Designing a nanobody against a cyanobacterial metal-binding protein

A glutamate projects from a helix of the target, a metal-binding protein from Cyanophyceae, into a cluster of aromatic rings and an arginine on the starting nanobody. All structures and binding changes here come from a computational model that assesses predicted interfaces; none is measured.

Target sequence: MTHILFVCEACGFSAEQELYEGQPGGTHLLHQLMPLYENWARKSELEIQTVGCLCACDRPCAIALGATSKITYLFGDLPPLESAEALLKLGELYLDSEDGYILPAKLPMVLRNRRYARIPPVPSV

Starting nanobody: QVQLQESGGGLVQAGGSLRLSCAASGTISNIIWEGWYRQAPGKQREWVAGILSNGGAYYADFVKGRFTISRDNAKNTVFLQMNSLKPEDTAVYYCNRYEPGRRRSQSPWGKGTQVTVSS

Modelled complex:
Amino acid sequence: MTHILFVCEACGFSAEQELYEGQPGGTHLLHQLMPLYENWARKSELEIQTVGCLCACDRPCAIALGATSKITYLFGDLPPLESAEALLKLGELYLDSEDGYILPAKLPMVLRNRRYARIPPVPSV
Amino acid sequence: QVQLQESGGGLVQAGGSLRLSCAASGTISNIIWEGWYRQAPGKQREWVAGILSNGGAYYADFVKGRFTISRDNAKNTVFLQMNSLKPEDTAVYYCNRYEPGRRRSQSPWGKGTQVTVSS
């Protein structure tokens, strides 16, 4: 079963600012995320994959989290310099959830009210 | 397709130094992360050091200041300077780079270079 955190490459830094220090928000988020991910005990269980667009460009930065037979989530309005640690905590909750459902009260603070979609699972073959 | 070639390994006495190089064929301007990893016989491959496209360098805790990662963008080459080597550092050292649009596990690996540290 493959668990994937999708990170939007094209996202601006925020709704008000396309670039920070010459880089878009997706780049900043990835720069924060990669060293934490490499040192993360669960990295063999969850993949990172960049994508060009998650169709949430008016709510930068966006990520999606999905796995076979689990709920798929879309998050937006993530602050790129402050979200990486919370995304790994989210990943742990998601890995430990059989169907991917995560109670809203369990979400890390920076992610609360930023979950914009919950897509039912597609059955595995 | 990017291919990675590690070099600079060898046999060295404890306390010694080695400098590993990872040359990449092909040019990709948007590499997110490049890293060094090592694998001793019978053990899982483990992360050693990594470098961001902006030059930020990061290290696993066991490095404790003994190793330095760097990149020469003009030569498309990443280096690992290894000082104060210990017998525990004996392993095959691999480089790996993370390219946009792929799963992290699909990033290409080099063939590795053997580092052997004698006591």

Numbering runs sequentially along each chain, not by an antibody scheme. That glutamate, target Glu38, meets binder Trp33, Tyr37, Trp47 and Arg104. The binder's CDR2 loop covers target His31 and Pro35, while CDR3 follows the target strand from Glu47 to Thr50. Each variant adds binder mutations to the incumbent, the best design so far.

What do Gly101Leu and Arg103Tyr do to the starting design? The variant ranks lower. Leu101 keeps the backbone hydrogen bond to target Thr50 and reaches target Val51, while Tyr103 preserves the arginine's packing and adds a backbone bond to target Gln49. These contacts do not explain the loss; giving up glycine's flexibility or arginine's charge may be costly.

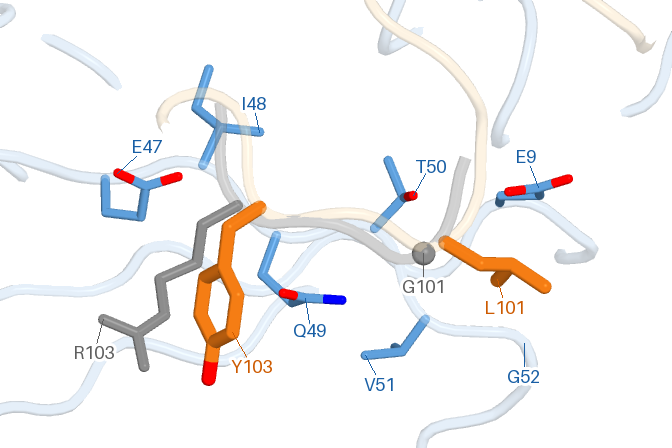
Arg103Tyr and Gly101Leu near target Glu47, Gln49, Thr50 and Val51, with old side chains gray, new ones orange and target residues blue. The close-ups each come from a single predicted structure, whose polar contacts are dashed; a bond that most other predictions lack is treated as absent in the text.

How do Ile32Val, Ser53Gly, Tyr58Phe and Arg104Gln fare? They bring a large predicted loss, and the binder cannot be placed reliably. Glycine lacks the hydroxyl that bonded to target His31, and glutamine cannot reproduce the salt bridge to target Glu38. Either could contribute, as could altered packing against target Leu30 and Pro35.

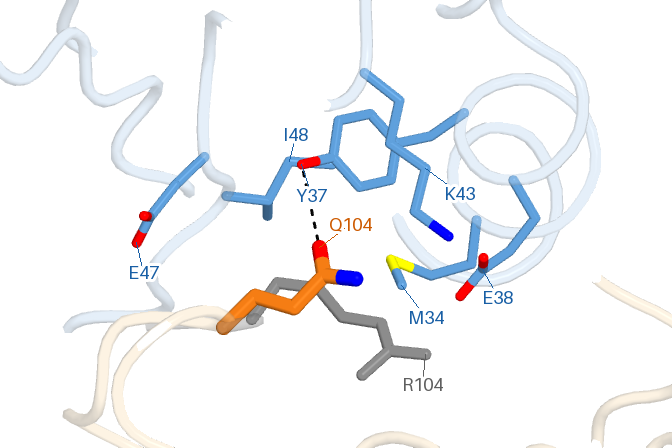
Arg104Gln beside target Met34, Tyr37, Glu38 and Ile48.

What follows from Leu52Met, Pro100Leu, Arg102Tyr and Ser105Asn? Predicted affinity falls. Met52 adds contact with target Met34, Leu100 settles against target Glu9, and Tyr102 stays as peripheral as the arginine was. Asn105 still hydrogen-bonds to target Glu47 but loses serine's backbone bond there, which may outweigh the extra packing.

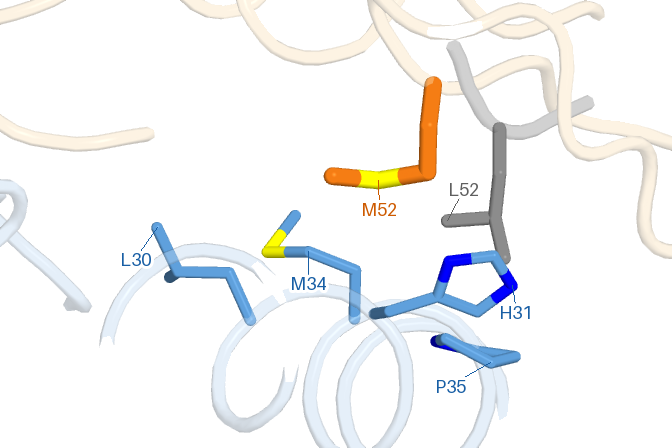
Leu52Met with target Leu30, His31, Met34 and Pro35.

Where does a variant with Trp33Val, Ser53Thr, Asn54His and Tyr98Gln rank? Far lower, with no dependable binding geometry. In the incumbent, Trp33 covers target Met34, Pro35 and Glu38, and Tyr98 lies against target Met34 and Ile48. Removing both rings probably strips away much of the hydrophobic packing, although the CDR2 mutations may share the blame.

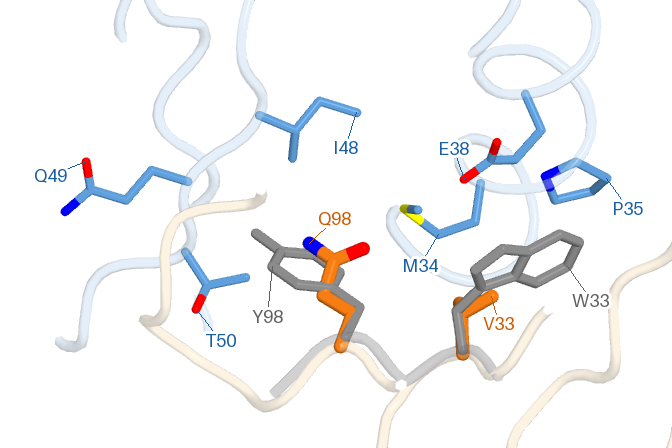
Tyr98Gln and Trp33Val, overlaid on the incumbent's pose, near target Met34, Pro35, Glu38 and Ile48.

What happens with Ile32Trp and Trp33Leu? Predicted affinity falls sharply, and the arrangement of the complex becomes uncertain. Leucine cannot supply Trp33's hydrogen bond to target Glu38, and tryptophan may be too bulky where Ile32 touched target Leu30. A ring moved one position along appears to be no substitute.

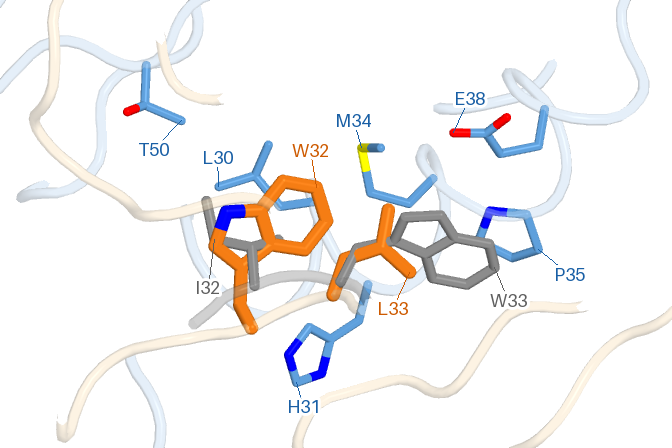
Ile32Trp and Trp33Leu, superimposed on the incumbent's pose, beside target Leu30, Met34 and Glu38.

What is the effect of Tyr98Phe with Pro100Tyr? The predicted effect is positive, and this variant replaces the starting design as incumbent. Phe98 gives up hydrogen bonds to the backbone of target Ile48 and Thr50 but stays against target Met34 and Ile48. Where proline only grazed the surface, Tyr100 rests on target Glu9, Leu30 and Thr50 and hydrogen-bonds to target Thr27. Binder Gly101 also gains a backbone bond to target Glu9. The broader coverage plausibly more than repays the missing hydroxyl.

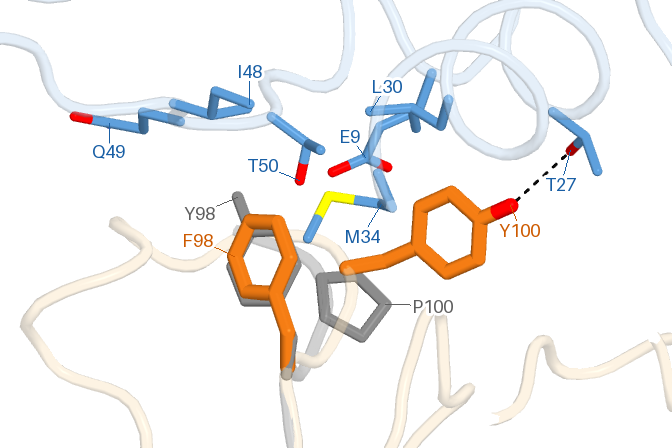
Tyr98Phe and Pro100Tyr among target Glu9, Thr27, Leu30, Met34 and Ile48.

How do Ser53Val and Ser105Arg compare with this incumbent? Predicted affinity is about unchanged, and neither is kept. Val53 loses the hydrogen bond to target His31. Arg105 trades a side-chain bond to target Glu47 for packing on it and on target Ser44, while binder Arg104 gains contacts with target Tyr37 and Glu47. Gains and losses may cancel.

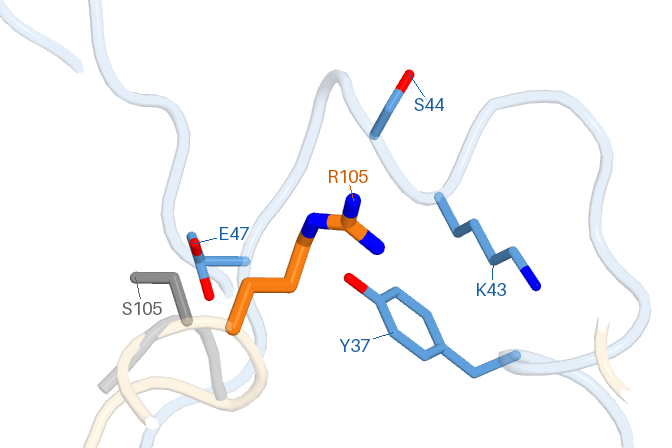
Ser105Arg near target Tyr37, Lys43, Ser44 and Glu47.

What about Tyr58Thr and Phe98Ile? The variant is inferior by the score. Thr58 still meets target Pro35, but Ile98 leaves target Ile48 and only brushes target Met34. Binder Tyr100 also loses its contacts with target Thr27 and Leu30, suggesting that the Phe98 ring helps position the loop.

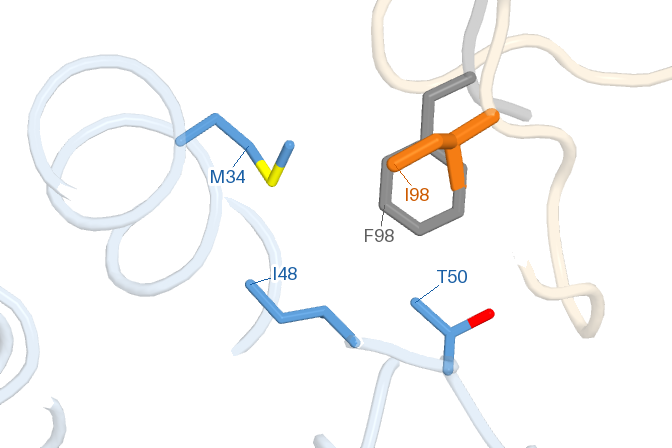
Phe98Ile beside target Met34, Ile48 and Thr50.

What comes of Leu52Val and Gln106Glu? They give a predicted gain, and both pass into the incumbent. Valine touches target His31 as leucine did, and binder Trp47 gains packing against target Pro35. Binder position 106 has no lasting target contact before or after, so the contacts leave the gain largely unexplained.

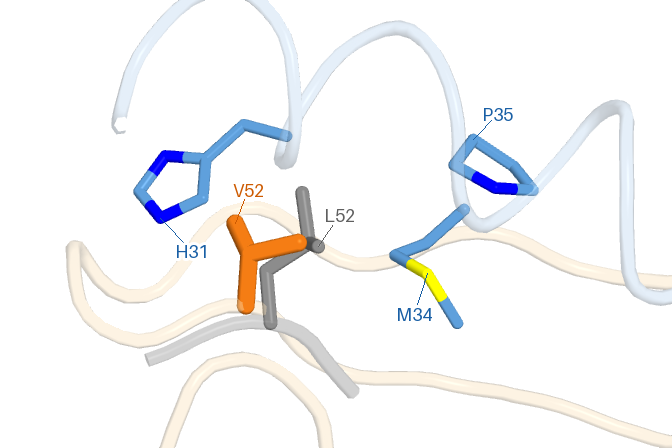
Leu52Val with target His31, Met34 and Pro35.

Where do Val52Leu and Arg104Ile leave the design? It ranks about level, so the incumbent stays. Leu52 remains against target His31. Ile104 forfeits the salt bridge to target Glu38 but contacts target Met34, Tyr37 and Glu47 and keeps the backbone pairing with target Ile48. Binder Trp33 regains a hydrogen bond to target Glu38. That bond and the added packing may compensate for the charge.

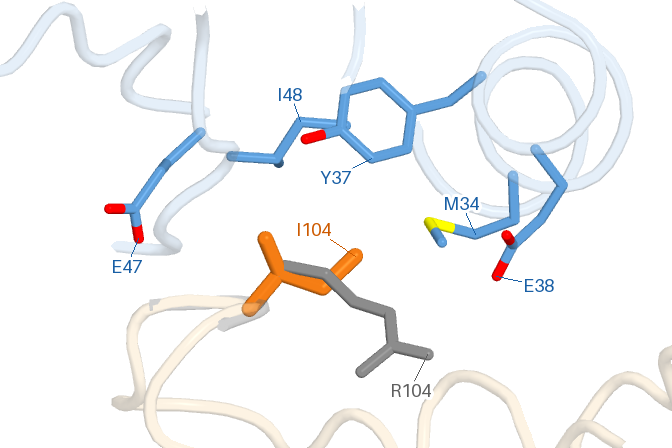
Arg104Ile among target Met34, Tyr37, Glu38, Glu47 and Ile48.

How does the design respond to Ser53Gly, Asn54Glu, Phe98Val and Gly101Arg? The predicted effect is negative. Arg101 forms a salt bridge with target Glu9, but Gly53 and Glu54 largely release target His31, Val98 scarcely reaches target Met34, and binder Arg104 loses its backbone pairing with target Ile48. The new charge pair apparently cannot offset such scattered losses.

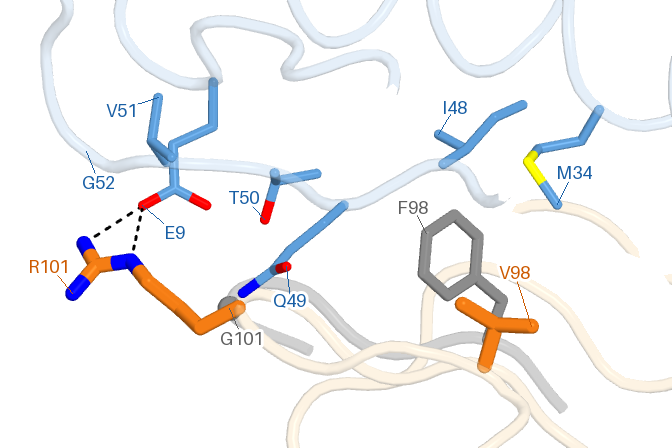
Gly101Arg and Phe98Val near target Glu9, Met34, Ile48 and Thr50.

What do Phe98Met and Gly101Ile produce? A large predicted loss, with no trustworthy placement of the binder. Flexible methionine may replace the ring poorly against target Met34 and Ile48, and branched isoleucine may distort a backbone that bonded to target Glu9 and Thr50.

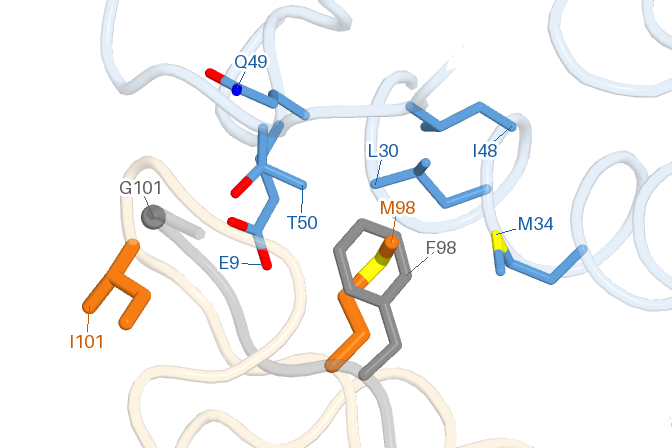
Phe98Met and Gly101Ile beside target Glu9, Met34, Ile48 and Thr50.

How does Gly101Lys with Arg104Ser perform? It is far inferior by the score. Lys101 loses glycine's backbone bond to target Glu9. Ser104 hydrogen-bonds to target Tyr37 and Ile48, but offers neither arginine's salt bridge nor the packing seen with isoleucine, so it may simply be too small. Binder Ser105 also loses its backbone bond to target Glu47.

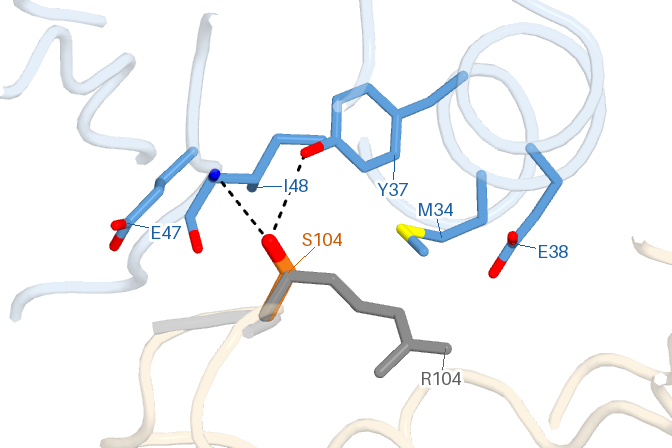
Arg104Ser with target Tyr37, Glu38, Glu47 and Ile48.

What results from the binder mutations Glu34Met, Val52Leu, Ser53Asn and Arg104Tyr? Predicted affinity rises, and the variant becomes the incumbent. Tyr104 spreads across target Met34, Tyr37, Glu38 and Lys43, replaces the salt bridge with a hydrogen bond, and makes backbone bonds to target Glu47 and Ile48. Leu52 and Asn53 maintain contact with target His31, to which binder Asn54 adds a hydrogen bond. The binder's own Met34, like the glutamate before it, makes no steady contact. Tyrosine's broad ring and polar tip seem suited to this mixed surface, though its contribution is not isolated.

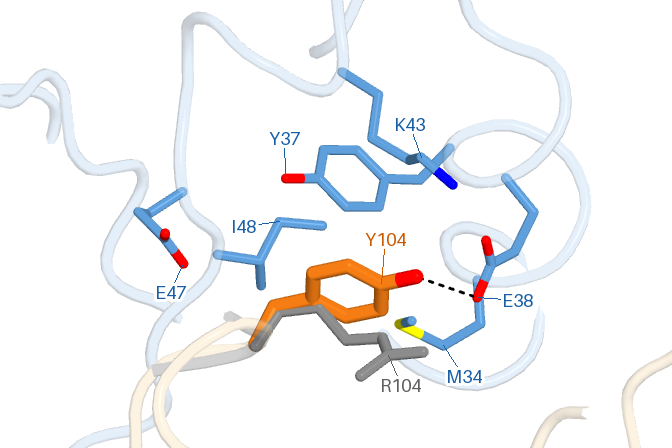
Arg104Tyr among target Met34, Tyr37, Glu38, Lys43 and Ile48.

How do Ser29Gly and Phe98Trp affect the ranking? The variant ranks far lower. Trp98 adds target Leu30 to phenylalanine's contacts, while binder Tyr104 slips off target Lys43; binder position 29 has no stable contact either way. This hardly explains so large a drop. The bigger ring may strain the fit, or glycine may loosen CDR1.

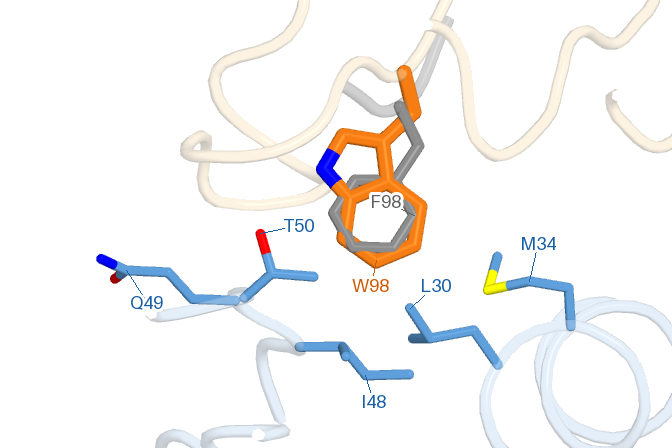
Phe98Trp beside target Leu30, Met34 and Ile48.

The best design overall carries Glu34Met, Ser53Asn, Tyr98Phe, Pro100Tyr, Arg104Tyr and Gln106Glu, with leucine restored at position 52. It ranks far higher than the start, and its interface is predicted with confidence.

Final nanobody: QVQLQESGGGLVQAGGSLRLSCAASGTISNIIWMGWYRQAPGKQREWVAGILNNGGAYYADFVKGRFTISRDNAKNTVFLQMNSLKPEDTAVYYCNRFEYGRRYSESPWGKGTQVTVSS

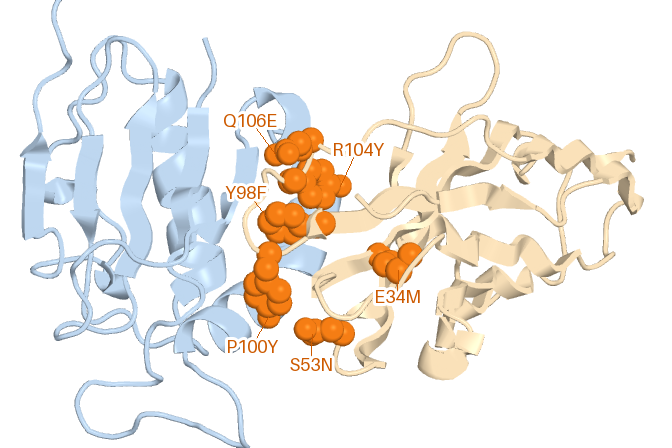
The final complex, with the target pale blue, the binder pale orange and side chains that differ from the start as orange spheres.

The predictions favor a binder that lays aromatic rings around target Met34 and Glu38 while bonding its CDR3 backbone to the neighboring strand. On the binder, that means tryptophan at 33, phenylalanine at 98, tyrosine at 100 reaching target Glu9 and Thr27, and a substantial side chain at 104, where tyrosine serves and positive charge appears optional. Small hydrogen-bonding residues at binder positions 53 and 54 suit target His31, as Ser105 suits target Glu47. The predictions disfavor replacing binder Trp33 or Gly101, putting a nonaromatic residue or tryptophan at 98, and using serine or glutamine at 104. Because every variant combines mutations, each of these preferences remains an inference.